Mutational analysis of a minibinder against glutathione transferase

The target is glutathione transferase from Lampyrinae, or possibly one domain of it.

Target sequence: MSEKHLQKGSAFPAKSDDGKWRLYSMQYCPYAQRARIILALKNVPHEIVNVNTTNKPEWFLELNSLGKVPVLDTGSSIIPESLVICDYLDEIFPEPPLHSKDEQRRERDAALLKEFDEFLTIYHGGIRSQDEASYPACVQELTTRVAKFDEELRKRGTYFGGEKPQMIDFMLWPWAERAPIASQIFKENFPDATVFPSLYSWCAKMRVNPVLQDTKTDFRKQLKFYELYRCGGFIDYDMPI

Starting binder sequence: MKYDKKMSDEELDELLEEMIEMVESGDEESIEEVRKAFKDSDVRYSAYKVAHTNKKKLQRLQKAQAKVMGDPPF

Computed backbone of the complex, before any changes:
Amino acid sequence: MSEKHLQKGSAFPAKSDDGKWRLYSMQYCPYAQRARIILALKNVPHEIVNVNTTNKPEWFLELNSLGKVPVLDTGSSIIPESLVICDYLDEIFPEPPLHSKDEQRRERDAALLKEFDEFLTIYHGGIRSQDEASYPACVQELTTRVAKFDEELRKRGTYFGGEKPQMIDFMLWPWAERAPIASQIFKENFPDATVFPSLYSWCAKMRVNPVLQDTKTDFRKQLKFYELYRCGGFIDYDMPI
Amino acid sequence: MKYDKKMSDEELDELLEEMIEMVESGDEESIEEVRKAFKDSDVRYSAYKVAHTNKKKLQRLQKAQAKVMGDPPF
């Protein structure tokens, strides 16, 4: 039930009477994965409703007219936008705390996430492009931008959060998890382990985190999703691999 | 009024209402001005942070964003 992606024409799934919050998601979406990570980390009782974002249910467009995932439904609020959702969860469920108490560090984290949003615009544009001649230039630009994050880790230590991962680590992780897929699509060694040793050390530490293990997506399913995503149009997210 | 990251939530809410009204007006110059503002991820984050507690304003924001930015890939 929870893995099936509801499509146009499906009925609105009835909410449980037990006060559980609901995350509207899609299994392969890295933005939705941000919310799944924080819900799991905070031990928030919740259910996941997967929607097909290429053939959206009518009831979902009434909840969120942009038709994007993730959307958090608290019963009293409908909250779209992954960063807004995750900060809301940290405010309501303060343990473990996921932001530094140092306001300058918190402002720097926000600035890094803004730079990451710019990186993601280029990244997703490259992933969707069928113009293979443009891939080396795209990878060069992405590599230049990734260097800032490797340098930041050298200054901060094991995690962007220092000795423990914090919100910024979890907000970056879904794309680090997907990096081998990006390397296959671009047909380039990206990111280069000999150039970015701090990022690779960070990846190794994050990969063994139990919450990240519990919220990861199967590599073969992710690769199949990206093959279809690049073609555009309808995607059957429930198609067997 | 122009976006400033130091704005209070009340100031942000007023700015958000102004931007939504500019898009709803249908004026192309106003729509282009909001489109430029919405390219800034800080503006989008702040808009949703203040809008999510008001279902009607949230719906208006989403409609305005779709008009100025088109469909997002996810």

Every structure and outcome described here is computed, and none is measured.

Step 1. The double mutation p.Ser41Arg + p.Gln65Phe is predicted to be very harmful relative to the starting design, which serves as the parent sequence. In the parent, binder Ser41 in helix 3 rests against target Asp117, and binder Gln65 in helix 4 only grazes target Leu66. The mutant cannot be placed on the target with confidence, so its contacts offer no explanation. Both new side chains are larger and may crowd the interface, but neither can be singled out. The parent sequence is unchanged.

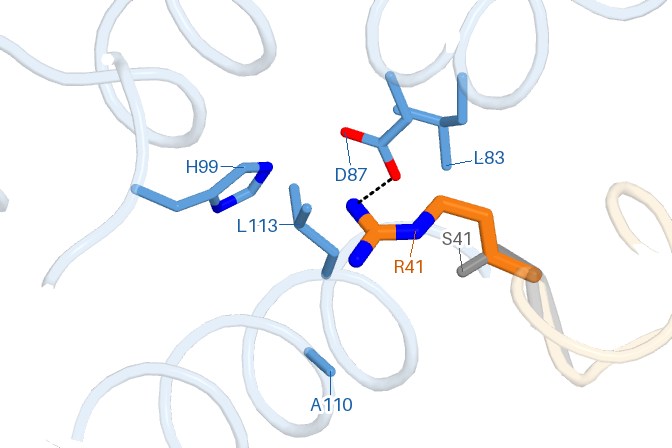
The p.Ser41Arg site with the old binder laid onto the new pose, showing the old side chain in gray, the new one in orange, and target Leu83, Asp87, His99, Ala110 and Leu113 in blue. Here and below, any dashes link polar atoms that lie close in one sampled model; some don't hold up in repeat predictions, and the text doesn't count them.

Step 2. Introducing p.His52Pro + p.Gln62Tyr is also predicted to be very harmful, and the pair is discarded. Binder His52 in helix 3 originally lies against target Ile79. Binder Gln62 in helix 4 touches target Asn64 and Leu66, with hydrogen bonds to Asn64 and the Ser65 backbone. No reliable pose emerges for the mutant. Proline may distort helix 3, and a rigid tyrosine ring may fit poorly against the target loop.

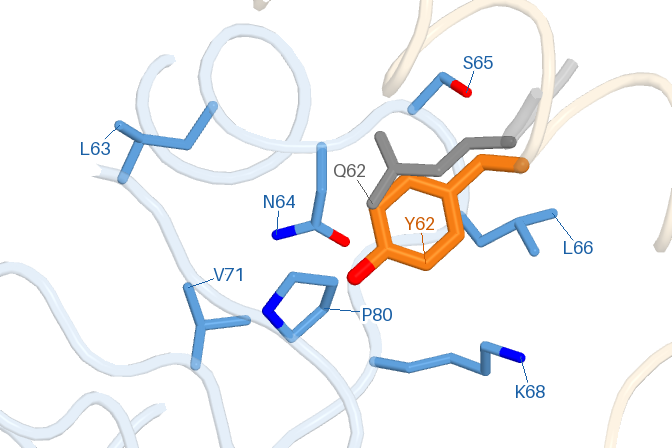
The p.Gln62Tyr site with target Leu63, Asn64, Ser65, Leu66, Lys68, Val71 and Pro80.

Step 3. For p.Asp42Trp + p.Lys63His, the predicted effect is severely harmful, and the parent sequence stands. Binder Asp42 in helix 3 packs against target Lys114 and forms a salt bridge with it, whereas binder Lys63 in helix 4 hardly reaches target Ser65. Replacing the carboxylate with a bulky, neutral indole rules out that charge pairing. This is a plausible cause, although the mutant's placement is uncertain and the mutations are not separated.

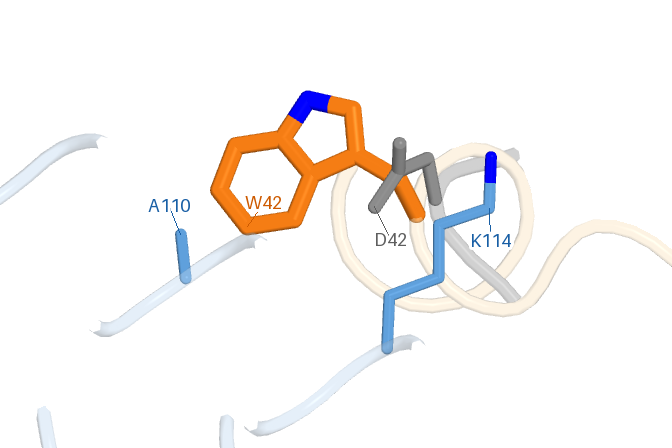
The p.Asp42Trp site with target Ala110 and Lys114.

Step 4. The combination p.Val23Ala + p.Pro72Glu is predicted to be helpful and becomes the parent sequence. Binder position 23, in helix 1, has no consistent target contact with either side chain. In the binder's C-terminal loop, Pro72 leans on target Lys68, while Glu72 only brushes it, so the local contacts do not explain the gain. Elsewhere, binder Arg44 gains packing and a salt bridge with target Glu81, and binder Leu58 reaches target Ile78, while binder Gln62 loses its hydrogen bond to the target Ser65 backbone. The binder may settle a little differently in response to either mutation.

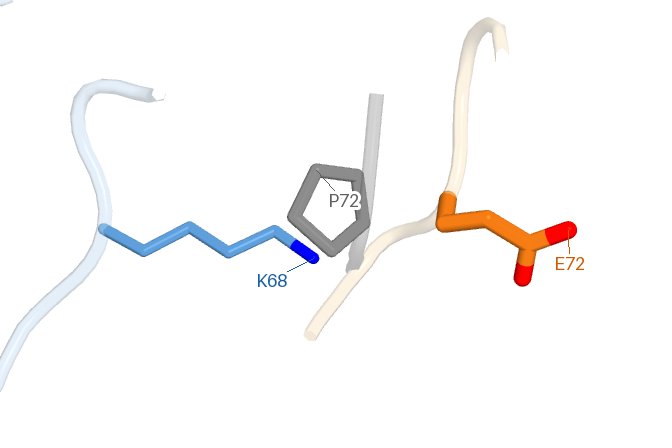
The p.Pro72Glu site with target Lys68.

Step 5. On this new parent, p.Gln62Met + p.Glu72Asp is predicted to be helpful, and both mutations are carried forward. Binder Met62 gives up the hydrogen bond to target Asn64 but still packs against target Asn64 and Leu66, suggesting that a flexible, nonpolar side chain suits this surface. Binder Asp72 trades a marginal contact with target Lys68 for a salt bridge with target Arg128. In addition, binder Gln59 hydrogen-bonds to the target Leu63 backbone, binder Ala66 meets target Leu66, and binder Asp71 pairs with target Lys56. The benefit could come from packing, charge pairing or both.

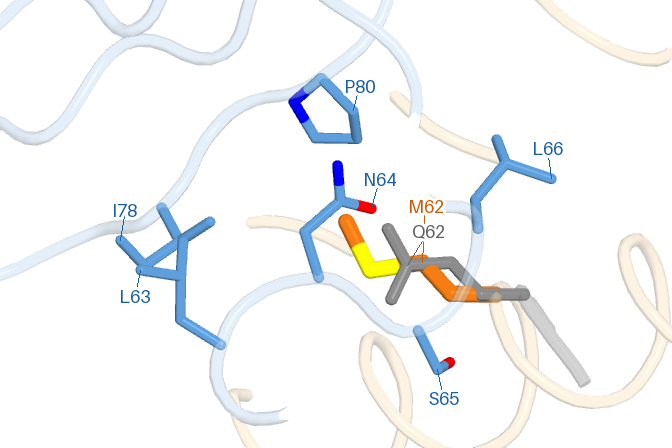
The p.Gln62Met site with target Leu63, Asn64, Ser65, Leu66, Ile78 and Pro80.

Step 6. With p.His52Ile + p.Lys55Phe, the predicted effect is again helpful, and the mutant takes over as the parent sequence. Binder Ile52 keeps the contact that histidine makes with target Ile79, now pairing one aliphatic side chain with another. In helix 4, binder Lys55 only skims target Ser76, whereas Phe55 lies against target Ile78. Better nonpolar coverage of these neighbouring isoleucines is a likely explanation, though the share of each mutation is unknown.

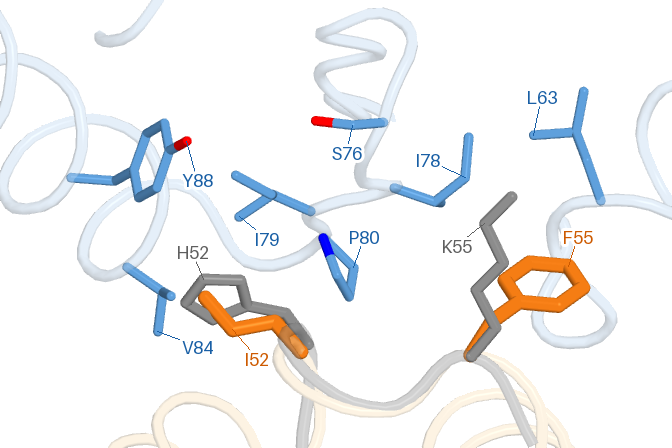
The p.His52Ile + p.Lys55Phe sites with target Leu63, Ser76, Ile78, Ile79, Pro80, Val84 and Tyr88.

Step 7. The pair p.Tyr45Gln + p.Phe55Pro is predicted to be harmful and is not retained. Binder Tyr45 in helix 3 covers target Leu83, Val84 and Asp87 and hydrogen-bonds to Asp87. Gln45 still touches target Leu83 and Val84 but loses Asp87, and binder Pro55 loses the contact with target Ile78. A polar amide may be a poor partner for the leucine and valine, but this step alone cannot distinguish that from an effect of the proline.

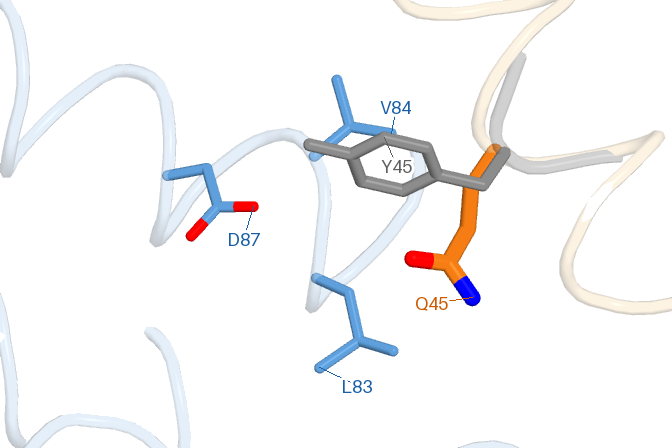
The p.Tyr45Gln site with target Leu83, Val84 and Asp87.

Step 8. Together, p.Ile52Arg + p.Gln59Glu are predicted to be very harmful, so the parent sequence is kept. Binder Arg52 maintains contact with target Ile79, reaches target Tyr88 and forms a salt bridge with target Glu91. However, the parent's bridge from binder Lys49 to that glutamate disappears, so arginine appears merely to displace an existing partner. In helix 4, binder Glu59 lacks the amide donor with which Gln59 bonds to the target Leu63 backbone, and it only grazes target Ser65. Binder Ala66 also loses target Leu66, and binder Phe74 loses target His124.

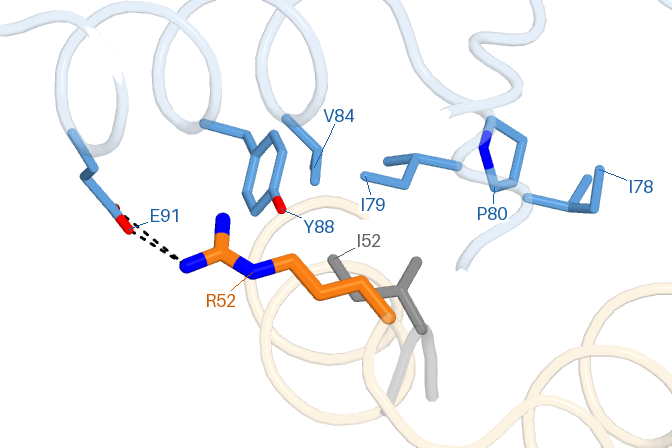
The p.Ile52Arg site with target Ile78, Ile79, Pro80, Val84, Tyr88 and Glu91.

Step 9. The mutations p.Phe55Pro + p.Gln65Glu are predicted to be harmless, leaving the design about level with the parent sequence, which is retained. Binder Pro55 again gives up target Ile78. Binder Glu65 rests on target Leu66 as Gln65 does in the parent, but brings a negative charge near target Glu81. Binder Ile52 gains contact with target Val84, while binder Arg44 loses its bridge to target Asp117 and binder Phe74 loses target Tyr31 and His124. The contacts do not explain why these losses cost so little, but the outcome suggests that the Phe55 ring is dispensable.

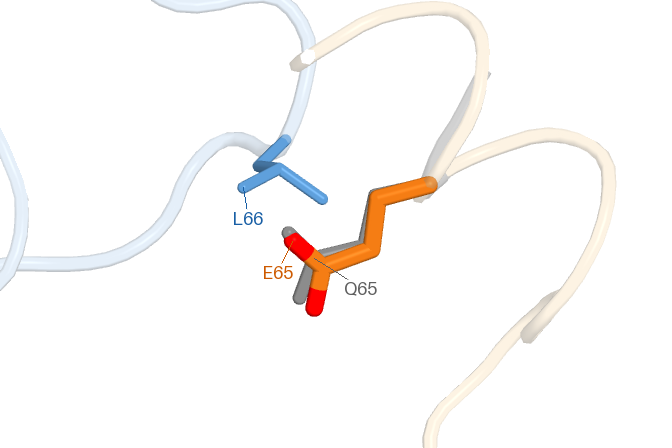
The p.Gln65Glu site with target Leu66.

Step 10. Applying p.Gln59Glu + p.Pro73Ile is predicted to be harmful, and neither mutation is kept. Binder Glu59 again forfeits the hydrogen bond to the target Leu63 backbone. In the binder's terminal loop, Ile73 preserves the packing of Pro73 against target Tyr229 but not its backbone hydrogen bond to target Thr53, perhaps because proline holds the loop in a suitable shape. Binder Leu58 leaves target Ile78 and Pro80. New contacts from binder Ile52 to target Ser77 and Tyr88 apparently do not compensate.

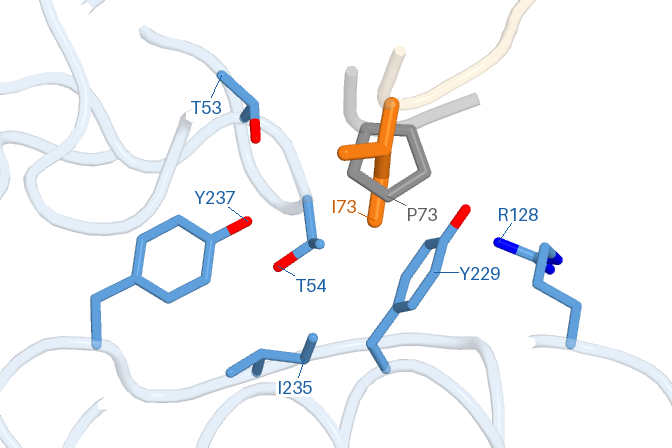
The p.Pro73Ile site with target Thr53, Thr54, Arg128, Tyr229, Ile235 and Tyr237.

Step 11. For p.Tyr45Ile + p.Phe55Pro, the prediction is a harmless change with no clear gain, so the parent sequence stays. Binder Ile45 loses the tyrosine's contacts with target Asp87 but packs against target Glu81, Leu83 and Val84, while binder Pro55 has no lasting contact. Binder Lys49 shifts its salt bridge from target Glu91 to Asp87 and also touches target Val84. This variant differs from that of step 7 only at position 45, so isoleucine is favored over glutamine in this background. Nonpolar coverage here probably matters more than the tyrosine's hydrogen bond.

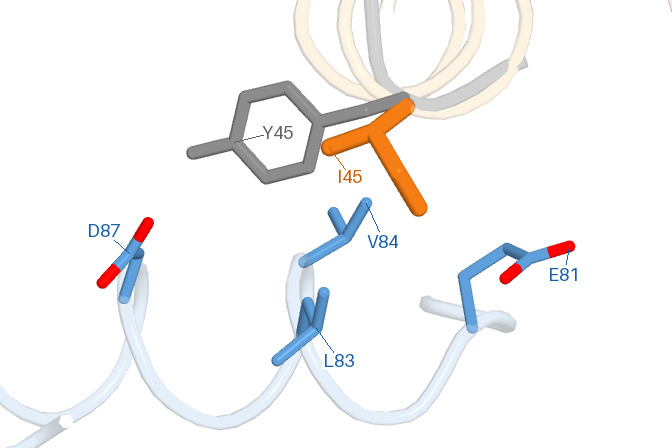
The p.Tyr45Ile site with target Glu81, Leu83, Val84 and Asp87.

Step 12. The combination p.Ile52Arg + p.Lys57Arg is predicted to be harmful and is dropped. Binder position 57 in helix 4 makes no persistent target contact as lysine or arginine. Binder Arg52 behaves as in step 8, touching target Ile79 and Tyr88 and taking target Glu91 from binder Lys49. The repetition points to Arg52 as the likelier liability. The greater harm in step 8 is consistent with an added cost from Glu59, although neither mutation is tested alone.

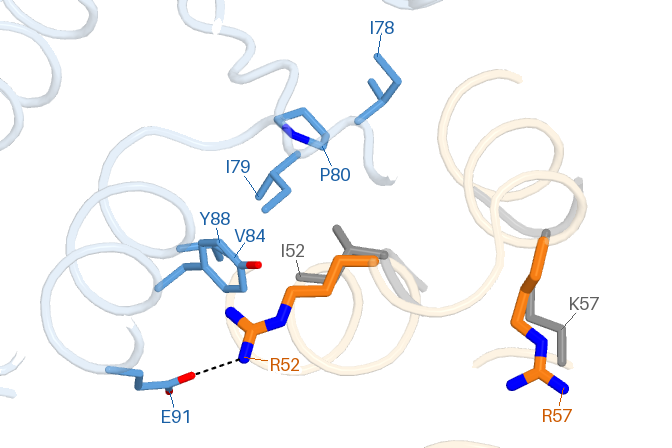
The p.Ile52Arg + p.Lys57Arg sites with target Ile78, Ile79, Pro80, Val84, Tyr88 and Glu91.

Step 13. The effect of p.Asp40Lys + p.Phe74Arg is predicted to be very harmful, leaving the parent sequence in place. Reversing the charge of binder Asp40, in the loop before helix 3, removes its salt bridge with target Lys114. The binder's terminal Phe74 sits among target Cys29, Pro30, Tyr31, His124, Phe225 and Tyr229, and its backbone hydrogen-bonds to target Lys68. Of these partners, Arg74 keeps only Tyr31, through packing and a hydrogen bond, and it adds a salt bridge to target Asp117. These polar contacts seem a poor substitute for a ring in a largely aromatic pocket. Binder Tyr48 and Ile52 gain contacts, but binder Leu58 loses target Ile78 and Pro80, and binder Pro73 loses target Thr53.

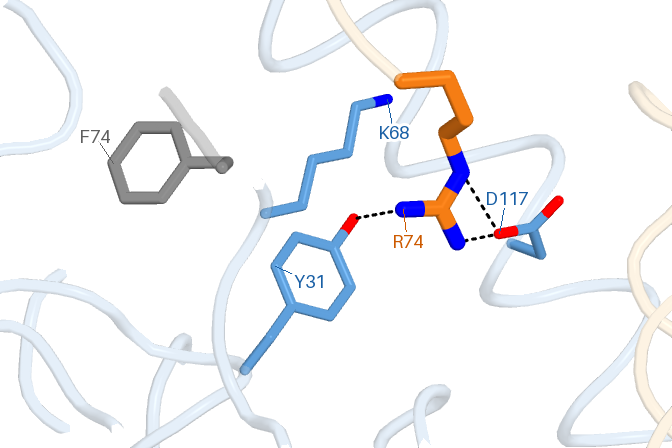
The p.Phe74Arg site, with the old binder laid onto the new pose, and target Tyr31, Lys68 and Asp117.

Step 14. Combining p.Tyr45Gly + p.Asp72Ile is predicted to be severely harmful, and the variant is rejected. Binder Gly45 scarcely reaches target Val84 and loses target Leu83 and Asp87. Binder Asp72 has only glancing contacts with target Lys68, Arg128 and Tyr229 in the current parent, and Ile72 just brushes Lys68. Glycine is therefore the more likely cause, since it removes packing and may loosen helix 3. Binder Phe74 gains target Met26, but binder Arg44, Ala66 and Pro73 lose their respective links to target Asp117, Leu66 and Thr53.

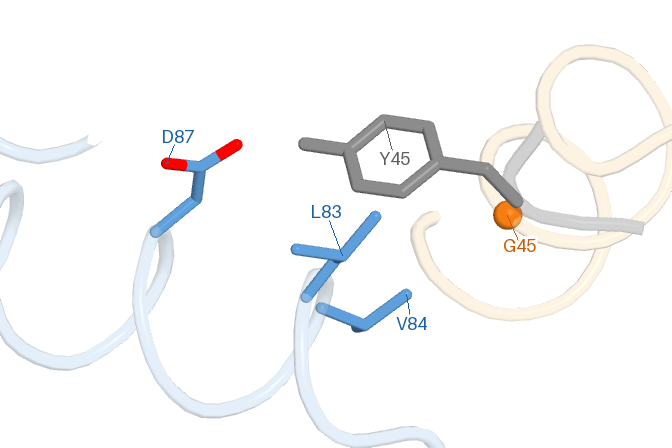
The p.Tyr45Gly site with target Leu83, Val84 and Asp87.

Step 15. The adjacent mutations p.Pro73Leu + p.Phe74Pro are predicted to be harmful and are not adopted. Binder Leu73 loses target Thr53 and Tyr229 and only skims target Leu66. Binder Pro74 leaves the aromatic pocket, keeping just a faint contact with target Lys68. Binder Arg44 also parts from target Glu81, and binder Ala66 from target Leu66. As in step 13, the result suggests that the terminal loop helps anchor the binder.

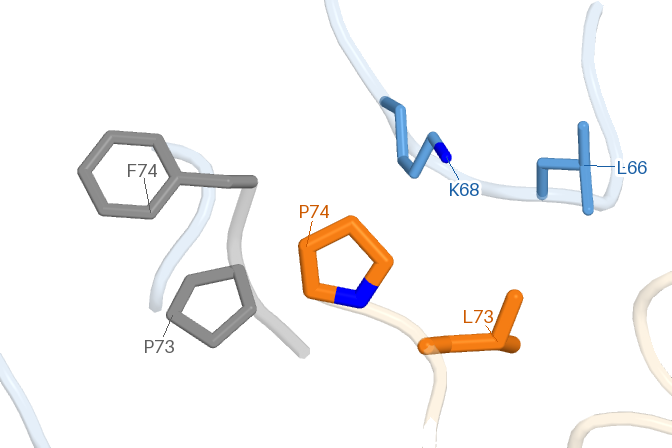
The p.Pro73Leu + p.Phe74Pro sites, with the old binder laid onto the new pose, and target Leu66 and Lys68.

The best design overall is the parent sequence from step 6, which differs from the start by p.Val23Ala + p.His52Ile + p.Lys55Phe + p.Gln62Met + p.Pro72Asp. It is predicted to be far better than the starting design, and its interface is modelled with confidence.

Final binder sequence: MKYDKKMSDEELDELLEEMIEMAESGDEESIEEVRKAFKDSDVRYSAYKVAITNFKKLQRLMKAQAKVMGDDPF

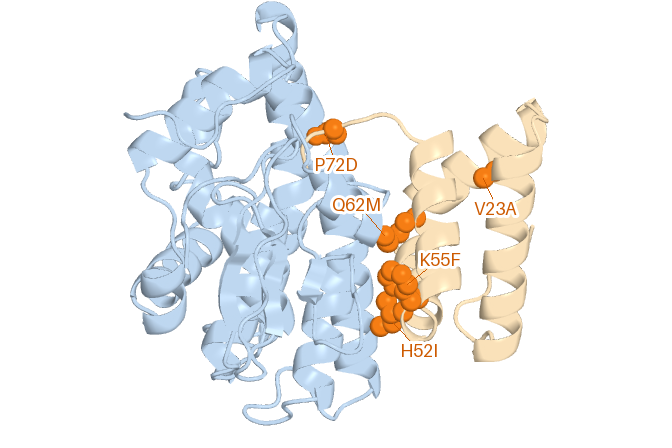
The whole final complex, with the target in pale blue, the binder in pale orange and the side chains that differ from the start as orange spheres.

Against this target, the predictions favor nonpolar packing flanked by complementary charges. Binder position 45 calls for a substantial hydrophobic side chain over target Leu83 and Val84, with tyrosine retained and isoleucine tolerated. Binder Tyr48, Ile52 and Leu58 cover the target loop from Ile78 to Glu81, and a flexible Met62 fits beside target Asn64, Leu66 and Pro80. Binder Phe55 adds to this surface but appears replaceable. At the binder's C-terminus, the favored arrangement is Pro73 followed by an aromatic Phe74 in the pocket around target Tyr31, Phe225 and Tyr229.

Among polar positions, the predictions favor acidic binder residues at 40 and 42 facing target Lys114, basic ones at 44 and 49 facing the target's nearby carboxylates, and a hydrogen-bond donor at 59 for the target Leu63 backbone. They disfavor designs with glycine or glutamine at binder position 45, arginine or proline at 52, glutamate at 59, bulky residues at 41 or 42, or replacements in the Pro73–Phe74 ending. Because every step changes two residues, most of these preferences are inferences from paired mutations.